# Nanobody substitutions against a Fis family transcriptional regulator

The target was a Fis family transcriptional regulator from Caballeronia terrestris.

Target sequence, possibly a single domain: MKKVSHPLKVGMQGAAVVRLHDALQLCLDLGVLLAESPRGRAQFALALAHDRARALYGDATATLVDRFQGERRLLINGEVDAAVADALNELMRGWDSATLH

Starting nanobody, numbered sequentially along the chain: QVQLVESGGGLVQAGGSLRLSCAASGRTLFTYAMGWFRQAPGKEREFVAAIIIDDGSTYYADSVKGRFTISRDNAKNTVYLQMNSLKPEDTAVYYCAALTYETDDVGLEKNYVYWGQGTQVTVSS

Modelled complex:
């Protein structure tokens, strides 16, 4: 998976945002986000796919970034800064190493 | 982000009543539930009550059942906690919190990402 860049925030569109969508979807698939709620993960996977289809940093995207920030005790502002991007990229690097197809 | 602002705390004699309010603003579309937690000095924060925004289902800690009522005003994105028959052991900082996904456990503190600043409730004997 390609690296997540920063900064990213609500309203941005394009390939950099789609890379973020893919990283967040991986977090949902792995149970890194919303580990305690399979229904919550399914609900947000649908909402995230809607943002991704538009290549848009929408409200679903920002809400998942809020949750990621909260679980990692980062500043909760719904924006991807260096800390958020680095954490997502570390997760994706580990996944890519484990599951090359 | 969801911003939560509590109000209505204060000093009241035992047996009295207070009504807390929590106004939510920001990205409230994804709010599944809103709840109240409280923390007394020297104690862990504990669940008090929660309400599911879509259907109005309510949940209460055993220690407050029959005395406290949680309610909502969807038009104002506000939840209320009506506290009756107050006891000195109800003295605490009361926090409003918001939960953004469906879960079977709305009383679990770690599921809540958004928190208000807290409002002090003091019940004198």
């Amino acid at each position: 998976m390609k690296k997540v860049s920063h900064p990213l925030k609500v309203g941005m569109q394009g390939a950099a945002v789609v890379r973020l969508h893919d990283a967040l979807q991986l977090c949902l698939d792995l149970g890194v986000l919303l580990a305690e709620s399979p229904r919550g993960r399914a609900q947000f996977a649908l909402a995230l796919a809607h943002d991704r289809a538009r290549a848009l940093y929408g409200d679903a995207t920002a809400t998942l970034v809020d949750r990621f920030q909260g679980e990692r005790r980062l500043l909760i502002n719904g924006e991807v800064d260096a800390a958020v991007a680095d954490a997502l990229n570390e997760l994706m690097r580990g996944w890519d190493s484990a599951t090359l197809h | 982000q969801v911003q939560l602002v509590e109000s209505g705390g204060g000093l009241v004699q035992a047996g009295g009543s207070l009504r807390l309010s929590c106004a939510a603003s920001g990205r409230t579309l994804f709010t599944y539930a809103m709840g109240w937690f409280r923390q007394a000095p020297g104690k862990e924060r504990e669940f008090v009550a929660a309400i599911i925004i879509d259907d109005g289902s309510t949940y209460y800690a055993d220690s407050v059942k029959g005395r406290f009522t949680i309610s909502r005003d969807n038009a104002k994105n506000t939840v209320y906690l009506q506290m009756n028959s107050l006891k000195p052991e109800d003295t605490a900082v009361y926090y409003c919190a918001a939960l953004t996904y469906e879960t079977d456990d709305v009383g679990l503190e770690k599921n809540y990402v958004y928190w208000g600043q807290g409002t002090q409730v003091t019940v004198s004997s």

All structures and binding outcomes here came from computation, and none was measured.

## The CDR1 and CDR3 contacts

The first design was R27L+N111L. In the binder's CDR1, R27 had rested against target D59 and A62 and formed a salt bridge with D66. In CDR3, N111 had touched target E36 and hydrogen-bonded through its backbone to R67. According to the prediction, the pair made the binder worse at holding the target. No reliable pose emerged, so the loss could not be assigned to either leucine.

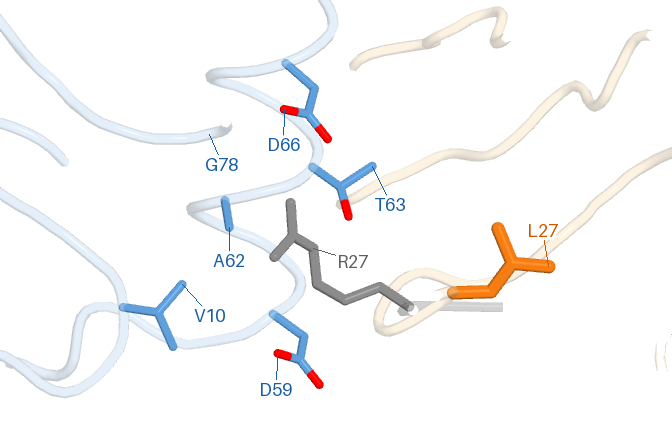
R27L overlaid on the earlier pose near target D59, A62 and D66, with the old side chain gray, the new one orange and target residues blue. Only one of the repeated predictions is pictured each time, with dashes for its possible hydrogen bonds; the discussion ignores those that don't recur across predictions.

N111W+V113F put aromatic rings in place of binder N111, beside target E36, and V113, which had leaned on target R67. Once they were introduced, the modelled interaction weakened. The placement was again uncertain, and crowding by either ring was only a possibility.

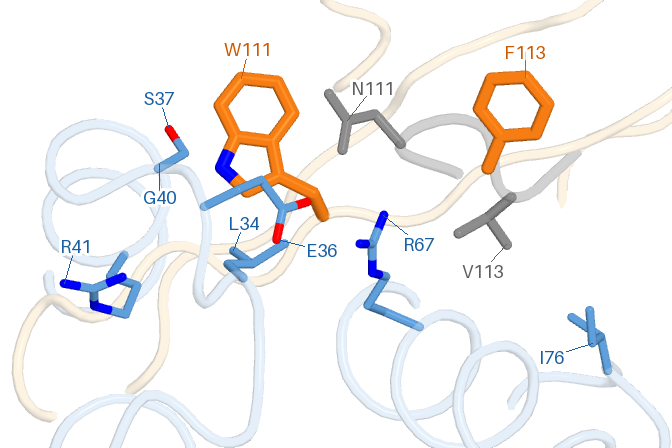
N111W+V113F overlaid on the earlier pose near target E36, R67 and I76.

E102F+N111H changed the same asparagine along with CDR3's E102, which had packed and salt-bridged with target R39 and made a backbone hydrogen bond to S37. The variant's predicted affinity was about the same as that of the running best, still the starting nanobody. F102 gave up the salt bridge but kept the other contacts, and H111 reproduced those of asparagine. Both substitutions may have been neutral, or their effects may have cancelled.

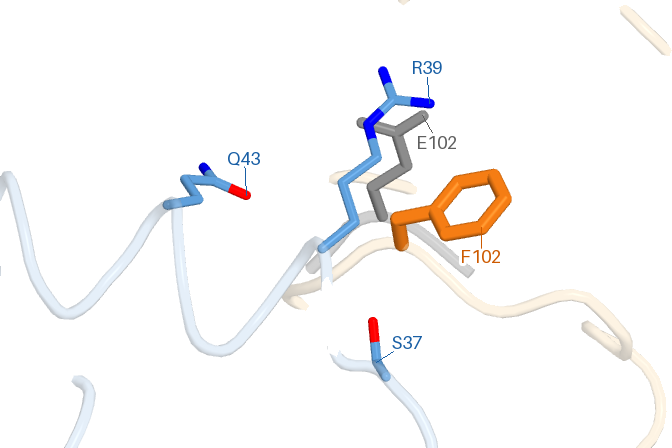
E102F with target S37, R39 and Q43.

T100K+Y114D added charges to CDR3, where T100 had touched target T63 and Y114 had packed on and hydrogen-bonded to target D66. In the model, they rendered the binder less sticky toward the target. The pose was unresolved, although an aspartate near D66 could plausibly have been repelled.

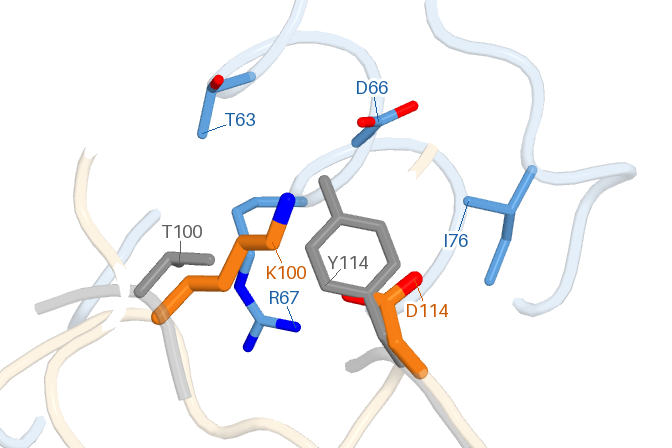
T100K+Y114D with target T63, D66, R67 and I76.

N111L alone replaced the binder's amide beside target E36 and R67 with a hydrocarbon of similar size. The prediction had it holding the target less well, with no dependable pose. Because size changed little, polarity probably mattered between these charged residues.

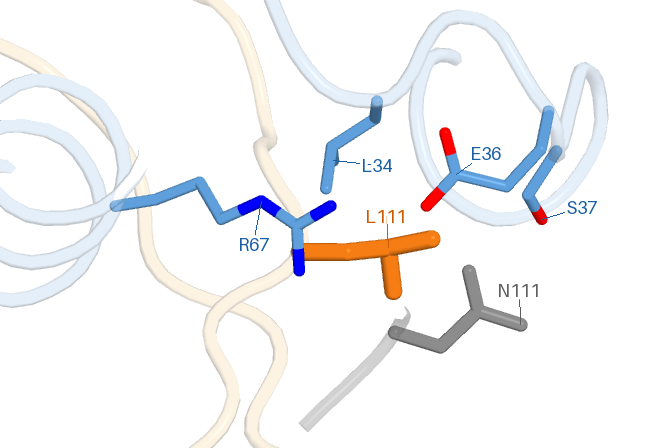
N111L overlaid on the earlier pose near target E36 and R67.

## CDR2 and the ends of CDR1 and CDR3

I52T changed a CDR2 residue that had no steady contact with the target. With it in place, the computed interaction persisted essentially unaltered. Threonine made no lasting contact either, which probably explained the indifference, and it was not kept.

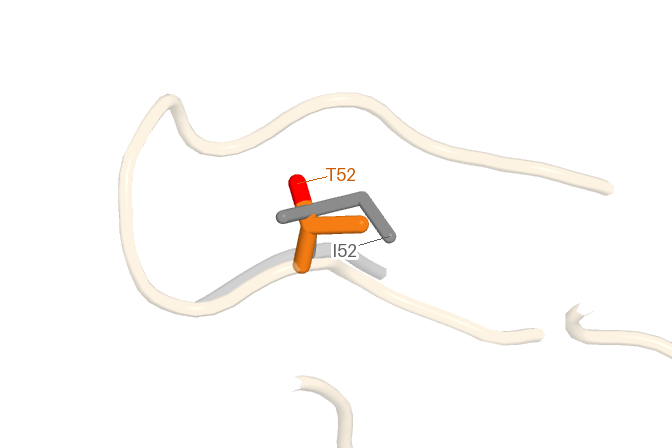
I52T, with no target residue close enough to be drawn.

L29S+V113L combined a CDR1 position that made no consistent target contact with the CDR3 valine on target R67. Predicted affinity was far higher, and this design became the running best. S29 stayed clear of the target, while L113 spread across target D66, R67 and I76. The longer leucine plausibly covered nonpolar surface beyond valine's reach, but an indirect contribution from S29 could not be excluded.

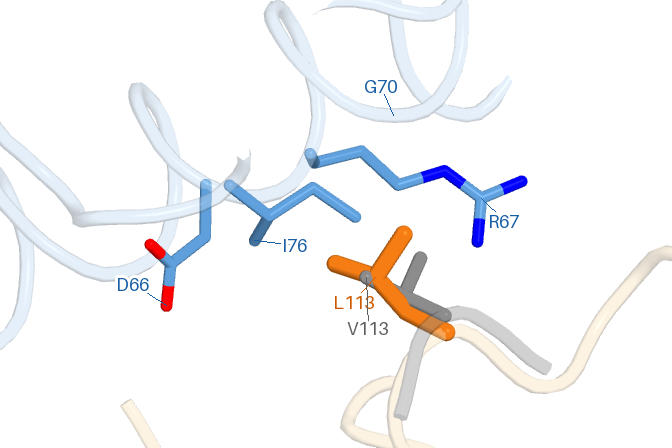
V113L with target D66, R67, G70 and I76.

F30L+Y114K altered the CDR1 phenylalanine lying on target F44, A47, D59 and A60, and the binder tyrosine bonded to target D66. The modelled binder became far less sticky and could not be placed with confidence. Lysine's charge might have suited D66, but losing either ring could have outweighed that.

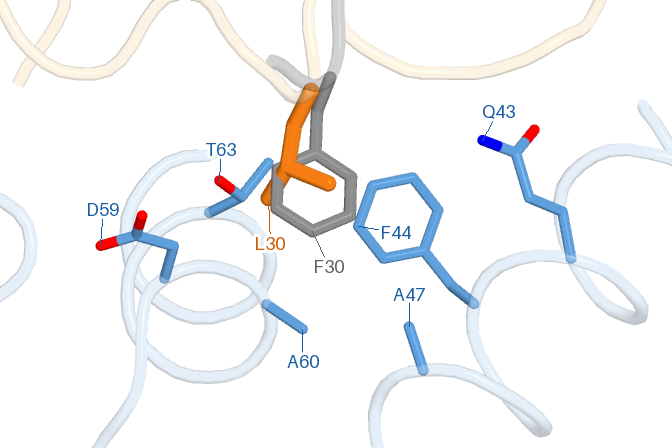
F30L with target F44, A47, D59 and A60.

N111F replaced a binder residue whose steady contact in the running best was its backbone hydrogen bond to target R67. According to the prediction, the binder became far worse at holding the target. No trustworthy pose was found. As with leucine, a nonpolar side chain seemed ill suited to this charged spot.

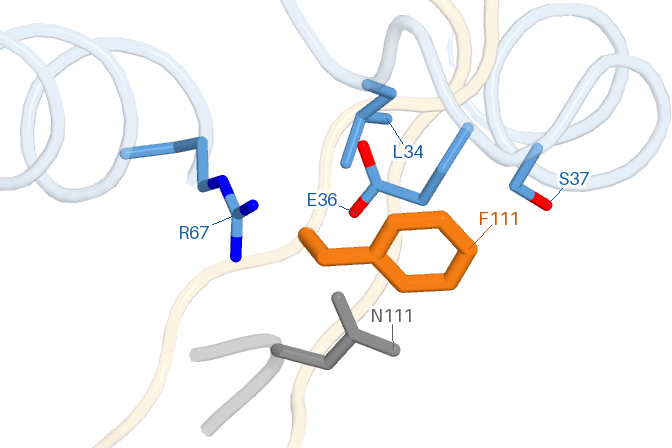
N111F overlaid on the earlier pose near target E36 and R67.

## The aromatic side chains and their neighbours

Y101N shortened the CDR3 tyrosine that had lain against target L34, E36, S37, F44 and R67 and hydrogen-bonded to E36. Once it was introduced, the predicted interaction weakened. N101 found hydrogen bonds to S37 and R67 but packed only on L34. Elsewhere, binder T100 touched target T63, the E102 backbone bonded to target Q43, and binder K110 paired with target E36. These gains apparently did not make up for the ring's broad packing.

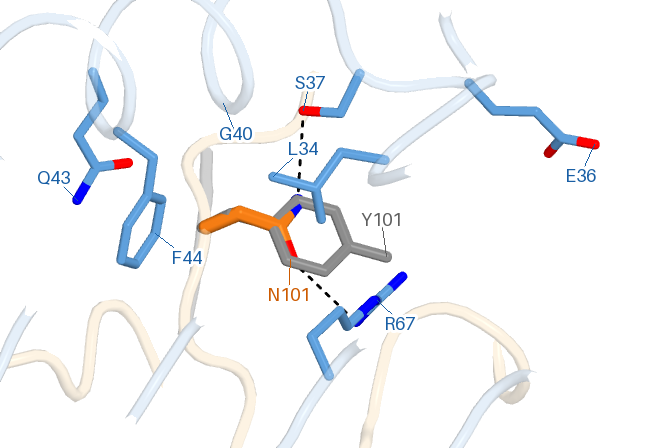
Y101N with target L34, E36, S37, F44 and R67.

F30I put a branched aliphatic residue where the binder's ring had covered target F44, A47, D59 and A60. Computed affinity was far lower than that of the running best. I30 only grazed D59 and T63, and the binder's framework Q1 lost its backbone bond to target D66, although CDR3 picked up contacts with target G40 and Q43. Isoleucine probably lacked the reach and flat face needed for the F44 and A47 patch.

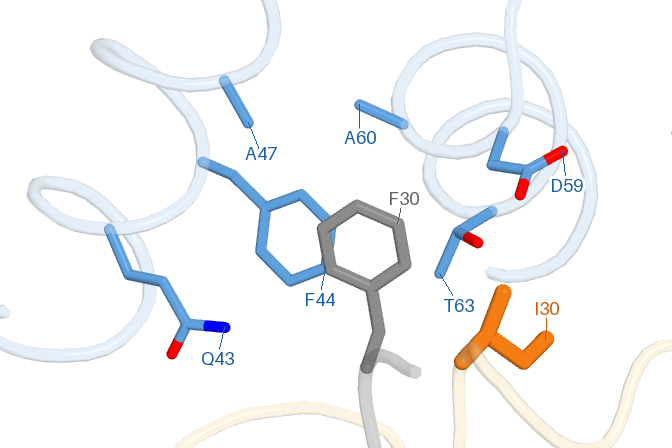
F30I with target F44, A47, D59 and T63.

T103V+Y114F removed hydroxyls from binder T103, which had only brushed target S37, and Y114, which had hydrogen-bonded to target D66. The pair rendered the binder less sticky in the model. V103 remained marginal, while F114 packed on D66 and I76 without the hydrogen bond. Binder Y101 also lost its hold on target E36, and N111 its backbone bond to target R67. The missing tyrosine hydroxyl was a likely cause, though it was not isolated.

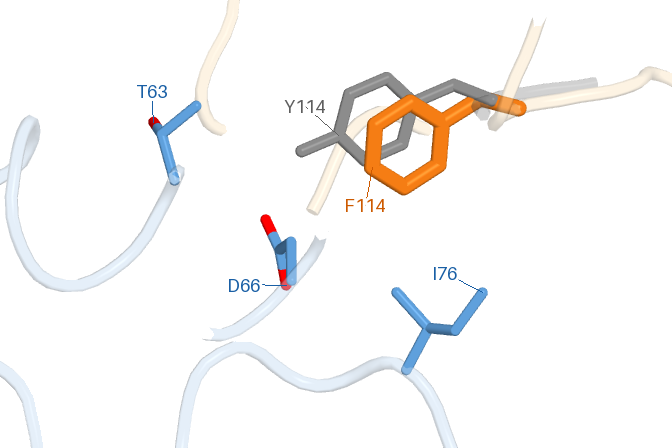
Y114F with target T63, D66 and I76.

## CDR3 beside target E36 and R39

E102F, on its own, replaced the binder glutamate that had packed and salt-bridged with target R39 and made a backbone bond to S37. The prediction showed a far better hold on the target, and the running best now carried L29S+V113L+E102F. F102 packed on R39 and Q43, kept the S37 bond, and added backbone hydrogen bonds to Q43 and G40. Binder Y101 gained contact with target G40, and T103 and N111 hydrogen-bonded to target E36.

The ring probably seated the loop more closely against the target helix, while binder D104 still paired with R39. The earlier neutral result with E102F could have reflected the accompanying N111H or the absence of L29S+V113L.

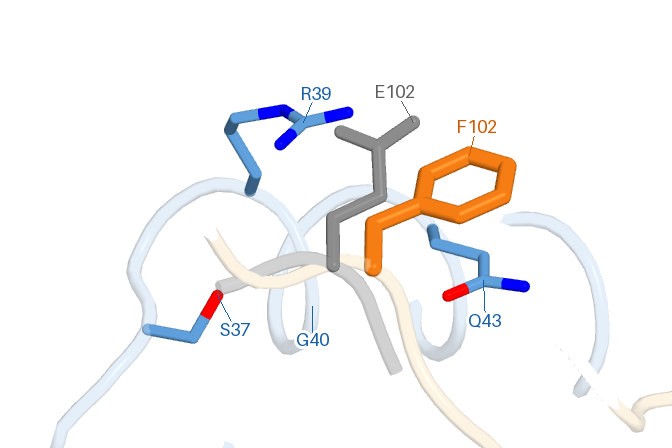
E102F with target S37, R39, G40 and Q43.

D105H removed a negative charge on the binder that had sat near target E36, itself negative. The modelled interaction was about unchanged, and the substitution was not kept. H105 scarcely reached E36, and binder L113 lost contact with target I76. Any relief of repulsion was perhaps small or offset.

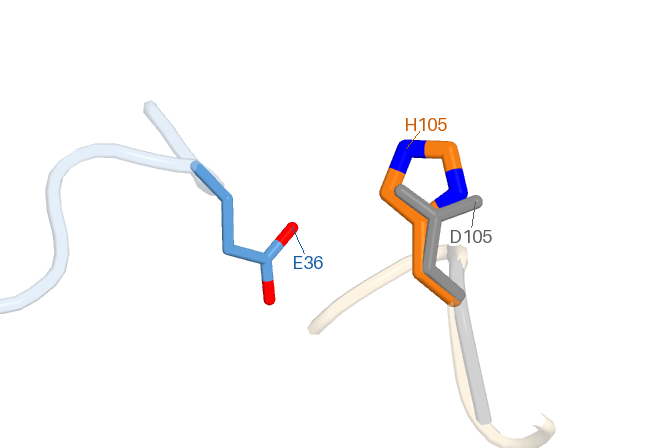
D105H with target E36.

## The surface around target D66

R27L, this time alone, removed the binder arginine that had lain on target D59 and A62 and salt-bridged to D66. Predicted affinity was lower. L27 made no steady contact, although neighbouring T28 settled against target D59. This acidic surface appeared to favor a long, positive side chain.

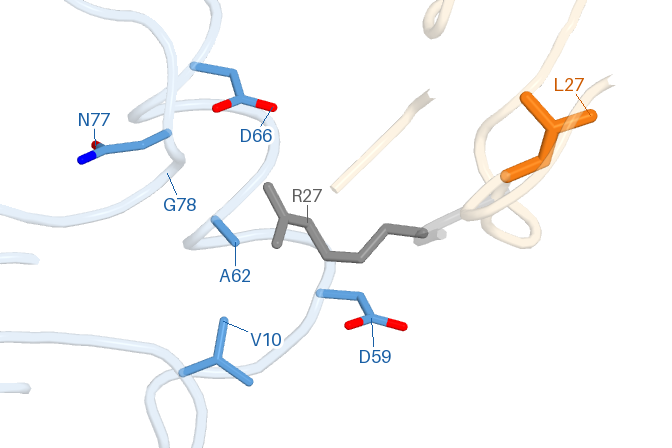
R27L with target D59, A62 and D66.

Y114H changed the binder tyrosine that had both packed on and hydrogen-bonded to target D66. It left the modelled binder far less sticky. H114 kept the packing but not the bond. Further along the interface, the F102 backbone lost its bond to target G40, and binder T103 and N111 lost theirs to target E36. Histidine was probably too short to replace the hydroxyl, whose bond may have steadied the whole loop.

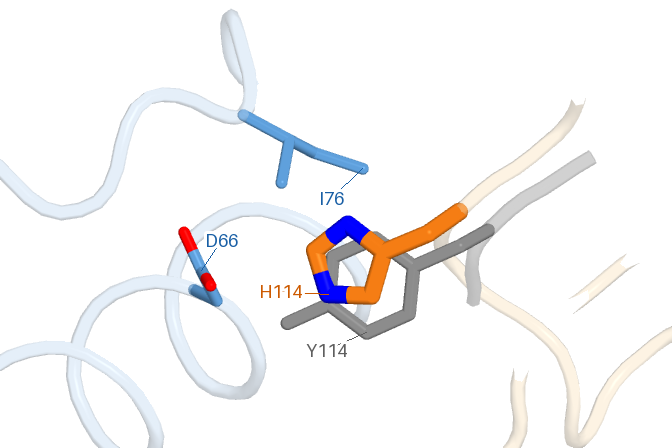
Y114H with target D66 and I76.

## The region between target E36 and R67

N111D charged the binder side chain that had touched and hydrogen-bonded to target E36, its backbone bonded to target R67. According to the prediction, the binder held the target far less well. D111 kept the backbone bond but put like charges together at E36. Binder Y101 lost contact with target E36 and G40, and neither its new bond to R67 nor a salt bridge from binder K110 to E36 compensated. With shape almost unchanged, repulsion and the loss of a hydrogen-bond donor were the likely causes.

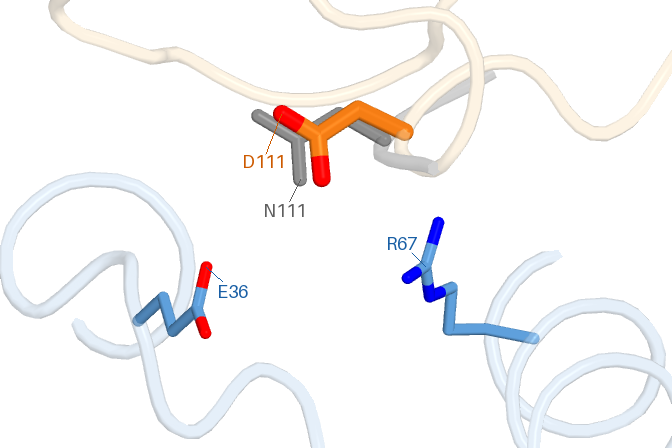
N111D with target E36 and R67.

Y32R+Y101W changed CDR1's Y32, which had barely reached target R39, and Y101, which had spanned target L34, E36, S37, G40, F44 and R67 and hydrogen-bonded to E36. Once both were introduced, the computed interaction weakened greatly. R32 had no stable contact, and W101 retained only L34, F44 and R67. Binder T103 and N111 also let go of target E36. Tryptophan may have fitted poorly, but its effect was not separated from that of R32.

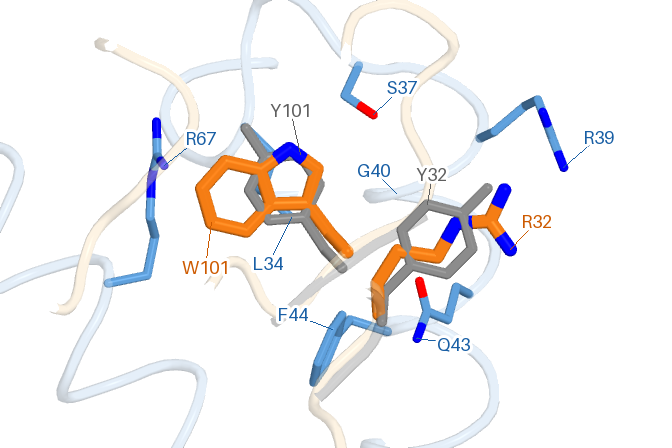
Y32R+Y101W with target L34, R39, F44 and R67.

## What the target wanted

The best design overall was L29S+V113L+E102F, with a confidently modelled interface and far stronger predicted binding than the starting nanobody.

Final sequence: QVQLVESGGGLVQAGGSLRLSCAASGRTSFTYAMGWFRQAPGKEREFVAAIIIDDGSTYYADSVKGRFTISRDNAKNTVYLQMNSLKPEDTAVYYCAALTYFTDDVGLEKNYLYWGQGTQVTVSS

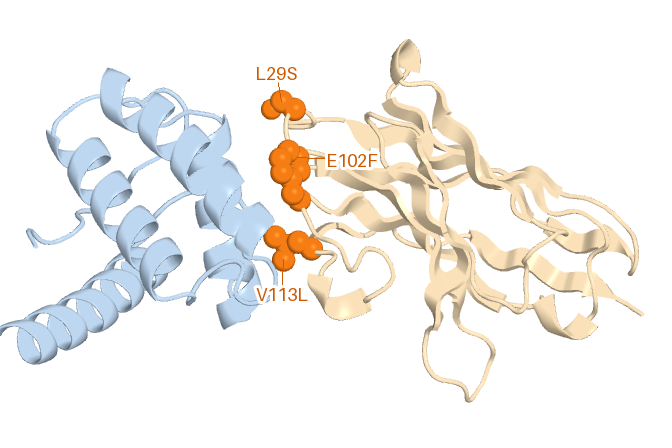
The whole final complex, with the target pale blue, the binder pale orange and the side chains that differ from the start as orange spheres.

The predictions favored an interface carried by CDR1 and CDR3, with aromatic side chains at its main packing sites: binder F30 on target F44 and A47, Y101 between target L34, F44 and R67, and F102 against target R39 and Q43. Leucine at binder position 113 reached target I76, though it was only tried together with S29.

The target's acidic residues favored specific partners. D66 took a positive charge from binder R27 and a hydrogen bond from Y114, while E36 hydrogen-bonded with binder Y101, T103 and N111. Binder position 111 appeared to need a polar, uncharged side chain of modest size.

The predictions argued against nonpolar or acidic residues at binder position 111, smaller replacements for F30, Y101 or Y114, and removing the charge at R27. The substitutions tried at positions 52 and 105 made little difference.